# Side chains at a nanobody interface with an EthD domain-containing protein

The target was an EthD domain-containing protein from Diaporthales.

Target sequence: MSTTPQLLVTILYPSVEGATFDLEYYNNKHLPLVAEKWGKHGLTSYYVADLRGAPGPYSIQSTIIWEGSIETFQRAATEDGAEVHADVANFSSEKPIALVGPVVKSQI

Starting nanobody, numbered sequentially rather than by an antibody scheme: DVQLVESGGGLVQAGGSLRLSCAASGFTEDVYVSYWGRQAPGKGREWVSGIELLGGITAYASSVKGRFTISRDNAKNTLYLQMNNLKPEDTALYYCARKTVPRGKVYTYWGQGTQVTVSS

Here is the predicted structure of the unmutated complex.
Amino acid sequence: MSTTPQLLVTILYPSVEGATFDLEYYNNKHLPLVAEKWGKHGLTSYYVADLRGAPGPYSIQSTIIWEGSIETFQRAATEDGAEVHADVANFSSEKPIALVGPVVKSQI
Amino acid sequence: DVQLVESGGGLVQAGGSLRLSCAASGFTEDVYVSYWGRQAPGKGREWVSGIELLGGITAYASSVKGRFTISRDNAKNTLYLQMNNLKPEDTALYYCARKTVPRGKVYTYWGQGTQVTVSS
Repeated sequence: MSTTPQLLVTILYPSVEGATFDLEYYNNKHLPLVAEKWGKHGLTSYYVADLRGAPGPYSIQSTIIWEGSIETFQRAATEDGAEVHADVANFSSEKPIALVGPVVKSQI
Repeated sequence: DVQLVESGGGLVQAGGSLRLSCAASGFTEDVYVSYWGRQAPGKGREWVSGIELLGGITAYASSVKGRFTISRDNAKNTLYLQMNNLKPEDTALYYCARKTVPRGKVYTYWGQGTQVTVSS
């Protein structure tokens, strides 16, 4: 039995002057594509937060719960990532920032 | 006229190092993923290392992790593989590859390869 470590993979889209973000496309087209490409590698669930209602440096935040080591995420991003990355232009004027870290503590 | 040209292969003793280069030219589409693969005599192709170009994420096959380092020079449009502590089982024809996604469909381009031979 694999005792699988978990990661948080957080994707942040900048809210710079003039930036655009199509949340409906993101939720209904992009995220299903991401799940299709990365579900076999470790993606289990994700959450999307709309940050546009308050001032701040980011407009949209997505956090993926990933079952696997950081190496398995790195492999997915480099092996099955091309379509996911190319799709960004269809919903965001800005390139995202990715924050990836192993979970060191969780509590329900 | 799209080209990927590998160089830097050769004969090296076990424990030695080589640096492979892959020069790219003629690409008009954005490139999102580049990688190195290899094919040993009588075996199928093996993925070795990849780099995702939007966020700079790198990944390695378990057999080469800690010994090989992938990198890129965007100004020279060149992908590199630094190979240290080479072993006889690393002997293979090494290919670089690029993935493009015109109109949402993935196309992969390969170079012709450069031979790496590691003597015991």

All structures and effects on binding were computed, so they are plausible guesses rather than measurements.

## 1. E52S+G55L+G56D

In the binder's CDR2, Glu52 lay against target Ala77, Thr78 and His85 and hydrogen-bonded to that histidine, while Gly55 and Gly56 had no steady partners. The modelled interface improved greatly, and this mutant became the baseline.

Ser52 kept a hydrogen bond to target His85, Leu55 leaned on the same ring, and Asp56 formed a salt bridge with target Lys95. Added nonpolar contact and charge pairing probably helped, although no substitution could be credited alone.

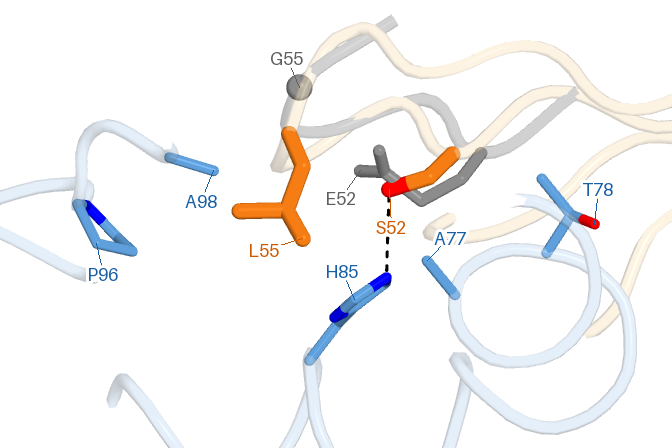
E52S and G55L are shown with target Ala77, Thr78, His85, Pro96 and Ala98 (old side chains gray, new ones orange, target residues blue). These views use one predicted model apiece and draw its polar contacts as dashes; the text goes by what most predictions agree on, which may be fewer bonds.

## 2. L54E

Binder Leu54, in CDR2, touched target His85, Lys95 and Pro96, with a backbone hydrogen bond to Lys95. Predicted binding was weaker with glutamate.

Glu54 kept these neighbours but lost the hydrogen bond. Despite the nearby lysine, a carboxylate probably suited this partly nonpolar surface less well than leucine.

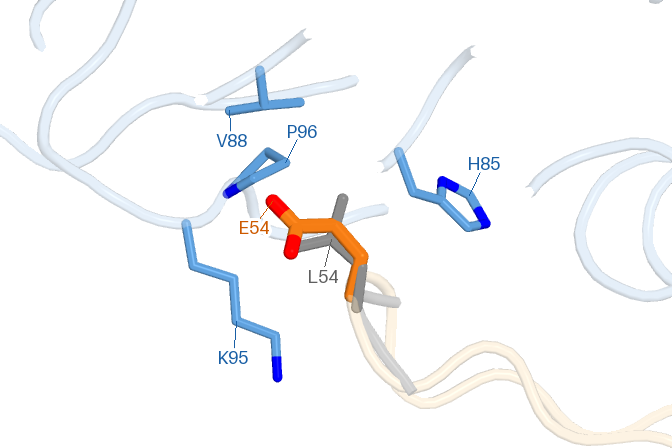
L54E is shown with target His85, Val88, Lys95 and Pro96.

## 3. D56Y

Asp56 of the binder's CDR2 formed the salt bridge with target Lys95. The tyrosine mutant was predicted to bind worse than the baseline.

Tyr56 found no lasting contact, suggesting that a useful charge pair had been given up with nothing in return.

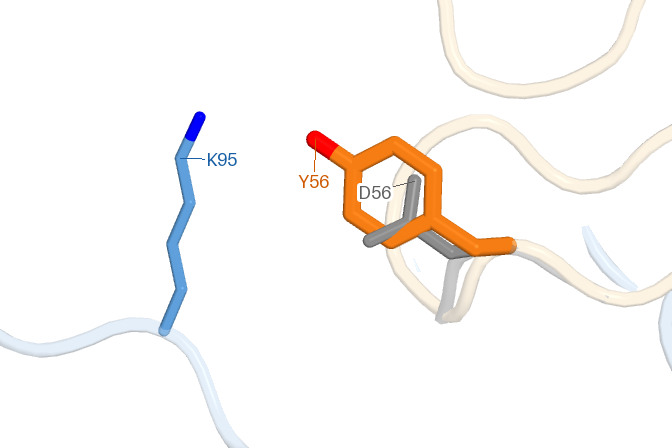
D56Y appears beside target Lys95.

## 4. A59V

Binder Ala59, in CDR2, rested against Gln74 and Thr78 on a target helix. With valine, the modelled interface deteriorated sharply.

The nanobody could no longer be placed reliably, so new contacts could not be read. A branched side chain may have been too bulky so close to the helix.

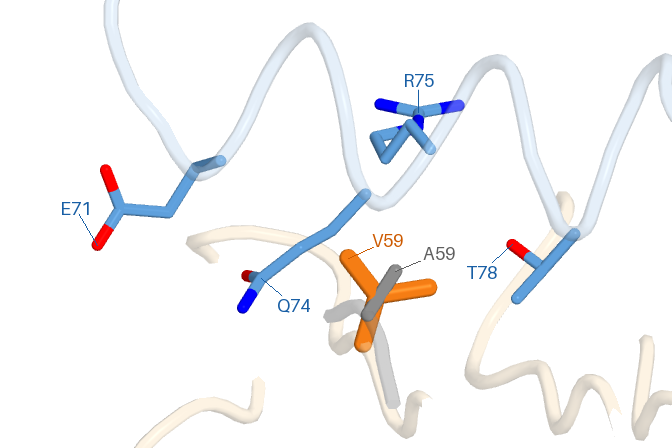
A59V is drawn with target Glu71, Gln74, Arg75 and Thr78.

## 5. S52Q+L55G+K99E

Binder Ser52 and Leu55 both engaged target His85, while Lys99 in CDR3 touched target Ala82 and hydrogen-bonded to the backbone of target Glu79. Predicted binding became much weaker.

No dependable binding arrangement emerged. Lengthening residue 52 while removing the leucine side chain could have disrupted the fit around the histidine, but the three effects could not be separated here.

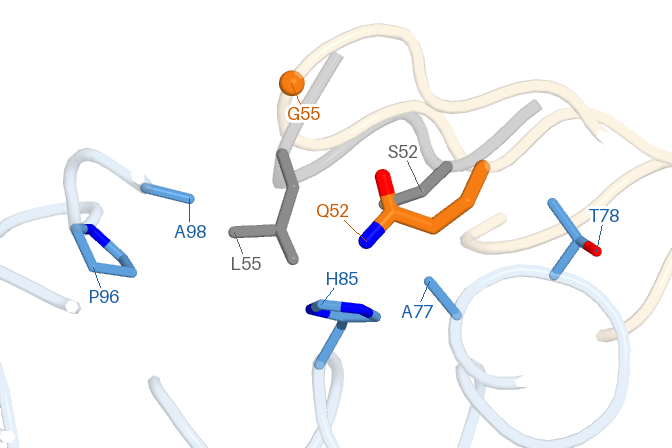
S52Q and L55G are shown with target Ala77, Thr78, His85, Pro96 and Ala98.

## 6. L53E+G104I+V106I

Leu53 in the binder's CDR2 only grazed target Lys95. In CDR3, Gly104 brushed target Glu83, and Val106 sat against it. The modelled interaction got far weaker.

Glu53 gained a backbone hydrogen bond to target Lys95 and Ile106 stayed against Glu83, but Ile104 had no steady partner. Binder Val33 lost target Gly81, and binder Val101 lost Glu83. Bulkier residues may have shifted CDR3, though these modest changes hardly explained so large a decline.

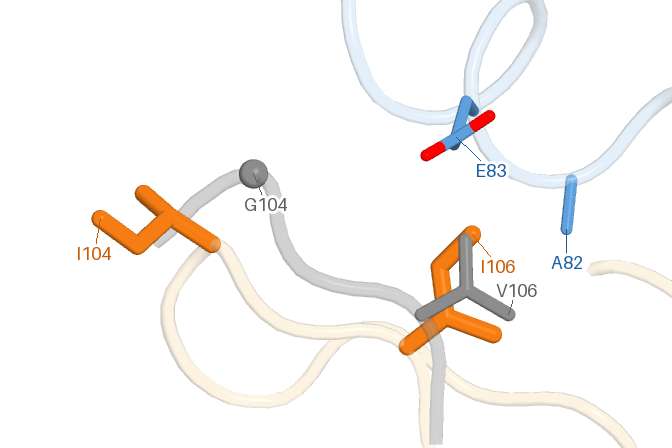
V106I and G104I appear with target Ala82 and Glu83.

## 7. L55Y

Binder Leu55 leaned on target His85. Predicted binding was essentially unchanged with tyrosine, and the baseline kept leucine.

Tyr55 reached a different, nonpolar patch of the target, comprising Ile11, Phe73, Pro96, Ile97 and Ala98. Meanwhile, binder Ser52 moved its hydrogen bond from target His85 to the Ala77 backbone, and binder Leu54 no longer lay against target Lys95. Gains and losses apparently cancelled.

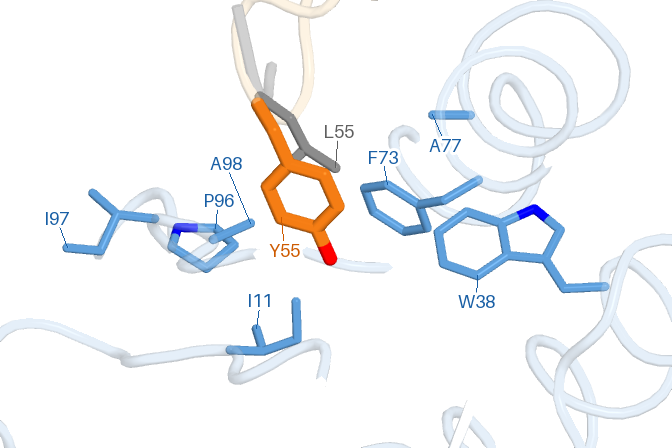
L55Y is shown with target Ile11, Trp38, Phe73, Ala77, Pro96, Ile97 and Ala98.

## 8. Y32H

In the binder's CDR1, Tyr32 lay against target His85 and Ala86. The histidine mutant was predicted to bind about equally well and was not carried forward.

His32 held the same contacts, so a smaller ring seemed sufficient to cover this stretch of helix.

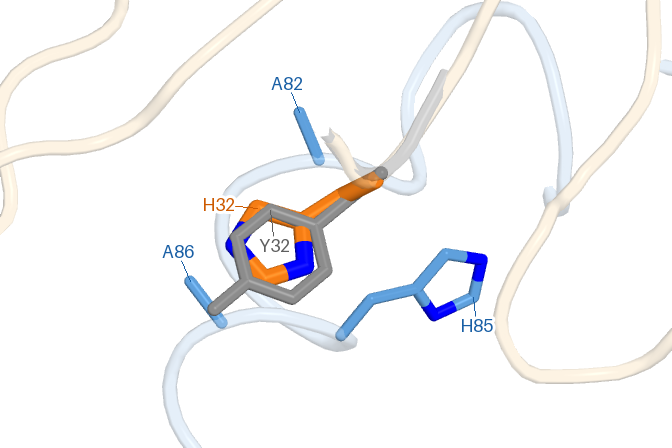
Y32H is drawn with target Ala82, His85 and Ala86.

## 9. L54W

Binder Leu54 spanned the target's helical His85 and its loop residues Lys95 and Pro96. The modelled interface deteriorated with tryptophan.

Trp54 preserved those contacts and the backbone hydrogen bond, and also reached target Val88. The contacts did not explain the decline, though the large ring may have fitted awkwardly.

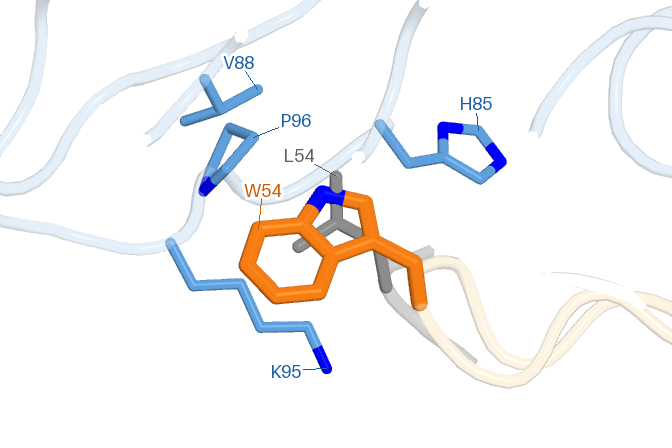
W54, introduced by L54W, appears with target His85, Val88, Lys95 and Pro96.

## 10. V33S+L55F+G104K

Val33 in the binder's CDR1 touched target Thr78, Gly81 and Ala82. Binder Leu55 met target His85, and Gly104 skimmed target Glu83. Together, the substitutions weakened predicted binding.

Phe55 occupied the patch that tyrosine had found, and Lys104 hydrogen-bonded to target Asn90. However, Ser33 scarcely reached the target, and binder Ser52 lost its bond to His85. Since an aromatic residue at 55 had been tolerated, losing valine's nonpolar contact was a plausible but unproven cause.

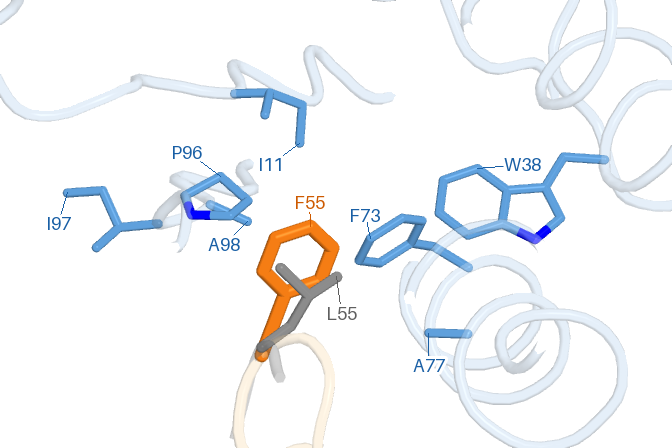
L55F is shown with target Ile11, Trp38, Phe73, Ala77, Pro96, Ile97 and Ala98.

## 11. G50L+I51D+L54V

Gly50 and Ile51 in the binder's CDR2 made only glancing contact with target Thr78, while Leu54 engaged target His85, Lys95 and Pro96. This mutant was predicted to bind far worse.

Its position on the target was uncertain. Crowding at 50, a charge at the usually buried position 51, or shorter reach at 54 could each have contributed.

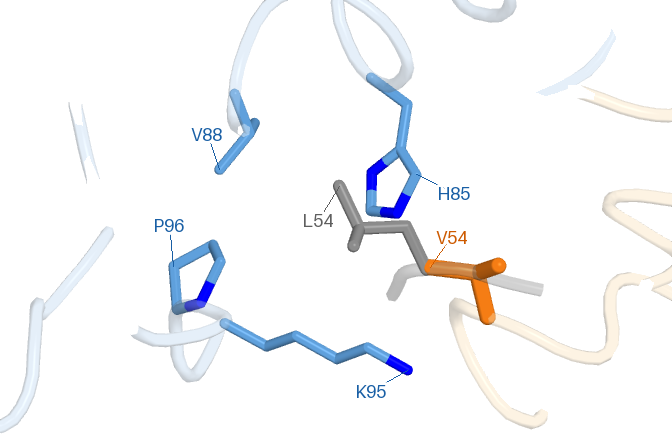
L54V is drawn with target His85, Val88, Lys95 and Pro96.

## 12. L54R+I57V+A59V

Along the binder's CDR2, Leu54 met target His85, Lys95 and Pro96; Ile57 met target Phe73, Gln74 and Ala77; and Ala59 met target Gln74 and Thr78. The modelled interaction got much weaker.

No trustworthy complex resulted. A59V alone had done likewise and may have been sufficient here, so little could be inferred about Arg54 or Val57.

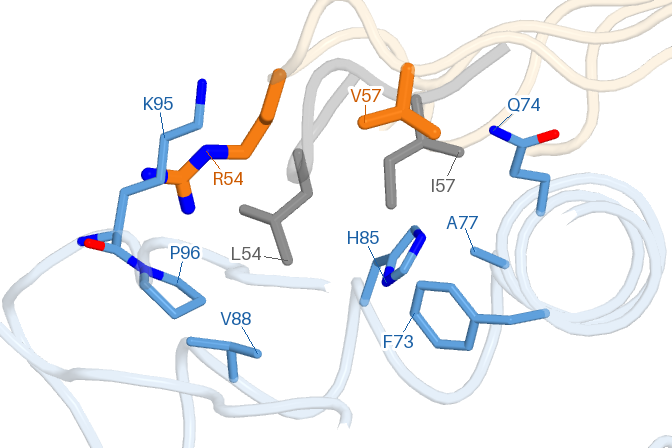
L54R and I57V are overlaid on the baseline's pose with target Phe73, Gln74, Ala77, His85, Val88, Lys95 and Pro96.

## 13. V33N+G50E+S52M

Binder Val33 covered target Thr78, Gly81 and Ala82, Gly50 lay just within reach of Thr78, and Ser52 hydrogen-bonded to target His85. Predicted binding was weaker than for the baseline.

Asn33 bonded to the target's Thr78 backbone, Glu50 touched Thr78 and paired with target Arg75, and Met52 lay against target Ala77, Thr78 and Gly81. Both 52 and 55 on the binder lost hold of His85, which may have outweighed the new polar contacts.

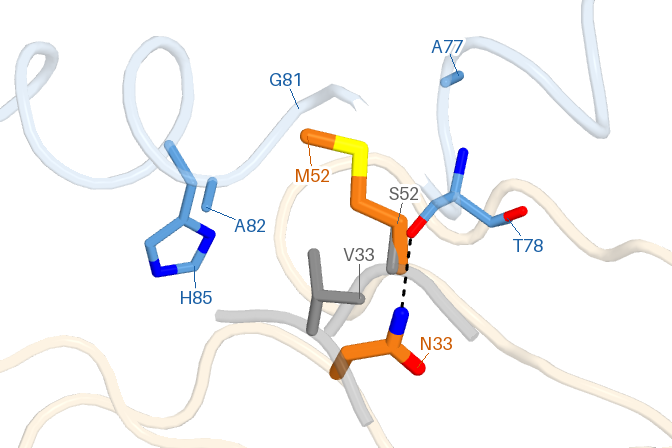
V33N and S52M appear with target Ala77, Thr78, Gly81, Ala82 and His85.

## 14. L55Q

Binder Leu55 offered a nonpolar surface to target His85. With glutamine in its place, the modelled interface deteriorated.

Gln55 left the histidine and hydrogen-bonded to the backbone of Ala98 in a target strand. Given that tyrosine was tolerated, this position seemed to need nonpolar contact, either with the histidine or with the neighbouring patch.

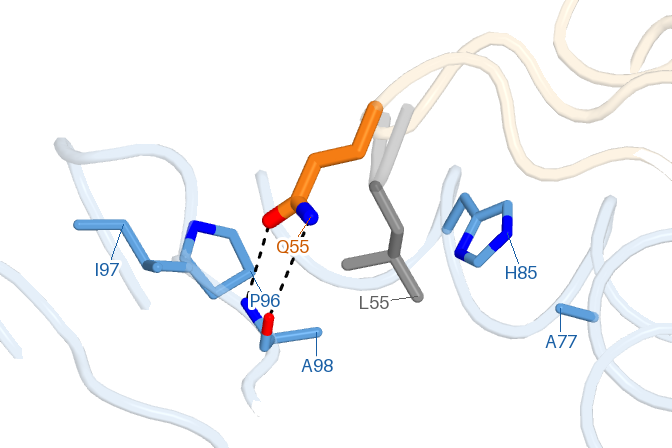
L55Q is shown with target Ala77, His85, Pro96, Ile97 and Ala98.

## 15. V33N+V101Y+G104R

Binder Val33 sat on target Thr78, Gly81 and Ala82. In CDR3, Val101 touched target Ala82, Glu83 and Ala86, and Gly104 grazed Glu83. The mutant was predicted to bind worse.

Asn33 bonded to the target backbone at Ala77 and Thr78, Tyr101 met target Ala82, His85 and Ala86, and Arg104 only brushed target Asn90. Binder Tyr32 lost its contacts with His85 and Ala86, and Ser52 lost its hydrogen bond. The new tyrosine may have displaced Tyr32, although it was never tested alone.

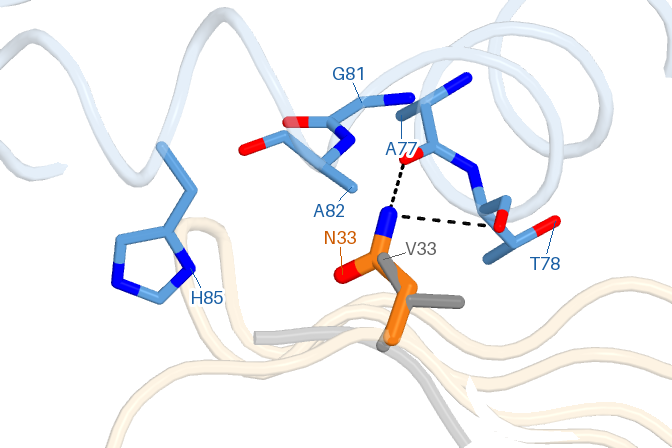
V33N is drawn with target Ala77, Thr78, Gly81, Ala82 and His85.

## 16. G50S

Binder Gly50 made only marginal contact with target Thr78. Serine made predicted binding far weaker.

Ser50 and binder Ile57 now pressed against Thr78, and framework Trp47 hydrogen-bonded to target Glu79. However, binder Ala59 lost Thr78 and Val33 lost target Gly81. Even a small side chain may have changed how the helix was seated, though the contacts did not fully explain the size of the effect.

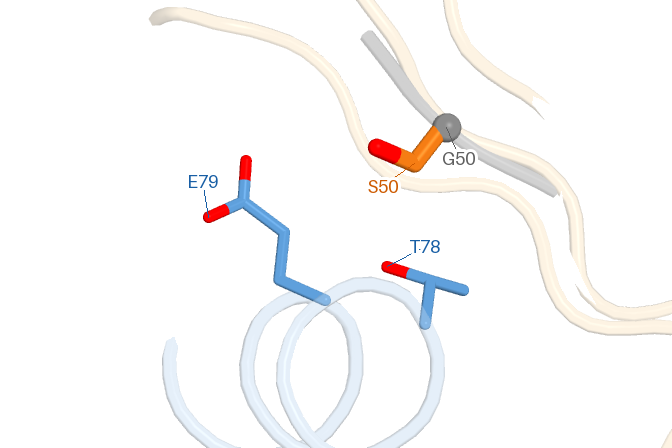
G50S appears beside target Thr78 and Glu79.

## 17. V33F

Binder Val33 fitted against target Thr78, Gly81 and Ala82. The modelled interaction got weaker with phenylalanine.

Phe33 kept Gly81 and Ala82 but lost Thr78. Binder Tyr32 came away from target His85 and Ala86, and Ser52 lost its hydrogen bond. The ring probably pushed its neighbours out of place, and gains such as a salt bridge from binder Lys99 to target Glu83 did not compensate.

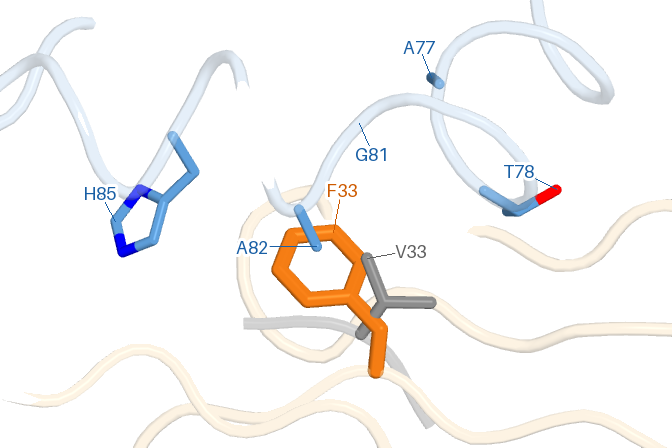
V33F is shown with target Ala77, Thr78, Gly81, Ala82 and His85.

## 18. G104P

Gly104 in the binder's CDR3 lightly touched target Glu83. Predicted binding was weaker for the proline mutant.

Pro104 made no persistent contact, and the remaining contacts were unchanged, leaving no clear explanation. Proline may have restricted a loop shape that glycine allowed.

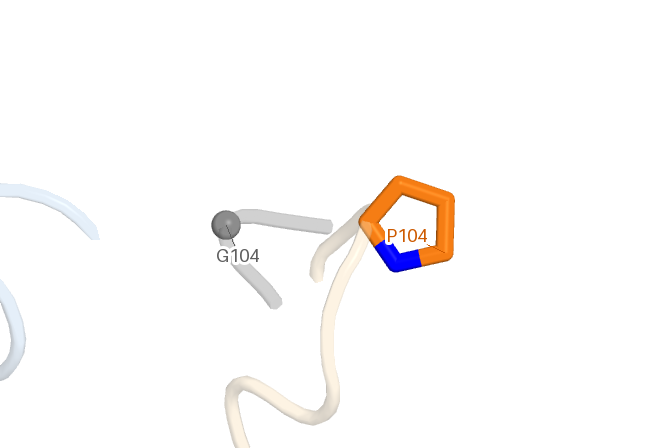
G104P is shown with the baseline binder overlaid on the mutant's pose.

## 19. K99E

Binder Lys99, in CDR3, touched target Ala82 and hydrogen-bonded to the backbone of target Glu79. The modelled interface improved with glutamate, and this mutant became the baseline.

Glu99 itself hardly reached Ala82, but binder Tyr32 gained contact with that alanine, and Ser52 settled against target His85. The benefit may therefore have come from better seating of other residues. Charge offered no simple explanation, since target Glu79 and Glu83 were nearby. In hindsight, the decline in mutant 5 probably arose from S52Q, L55G or the combination.

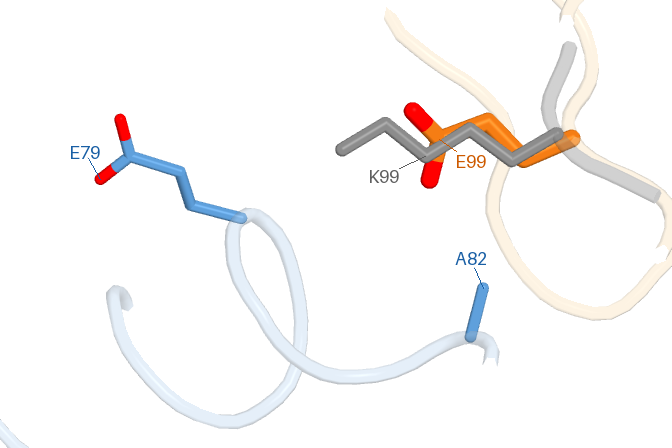
K99E is drawn with target Glu79 and Ala82.

## The resulting design

The best design carried E52S+G55L+G56D+K99E and was predicted to bind far better than the starting nanobody, with moderate confidence in its modelled interface.

Final sequence: DVQLVESGGGLVQAGGSLRLSCAASGFTEDVYVSYWGRQAPGKGREWVSGISLLLDITAYASSVKGRFTISRDNAKNTLYLQMNNLKPEDTALYYCARETVPRGKVYTYWGQGTQVTVSS

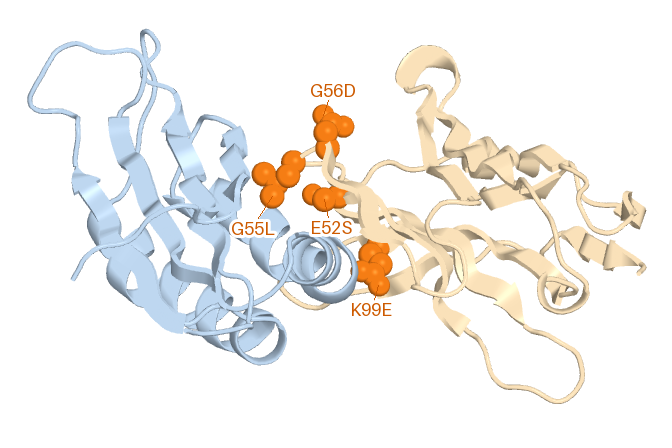
The whole final complex is shown with the target pale blue, the binder pale orange and the side chains that differ from the start as orange spheres.

## What this target wanted from a binder

The predictions favored a binder that surrounded target His85 with a ring at 32 (tyrosine or histidine), a small hydrogen-bonding serine at 52, and leucines at 54 and 55. Tyrosine was an even trade at 55. Aspartate was preferred to tyrosine at 56, although its salt bridge with target Lys95 was not among the final design's steady contacts.

Against the helical surface from target Phe73 to Ala86, the predictions favored compact nonpolar binder residues: Val33, Ala59 and a bare Gly50, alongside Ile57, Val101 and Val106, which were changed only in combinations. Glutamate was preferred to lysine at 99. Framework Trp47 lay against target Arg75, and framework Lys65 paired with target Glu71, but neither was varied.

The predictions argued most strongly against added bulk at binder positions 50 and 59. They also disfavored large rings at 33 and 54, glutamate at 54, glutamine at 55 and proline at 104. Extra hydrogen bonds or salt bridges seldom strengthened predicted binding when the existing fit around target Thr78 and His85 was disturbed.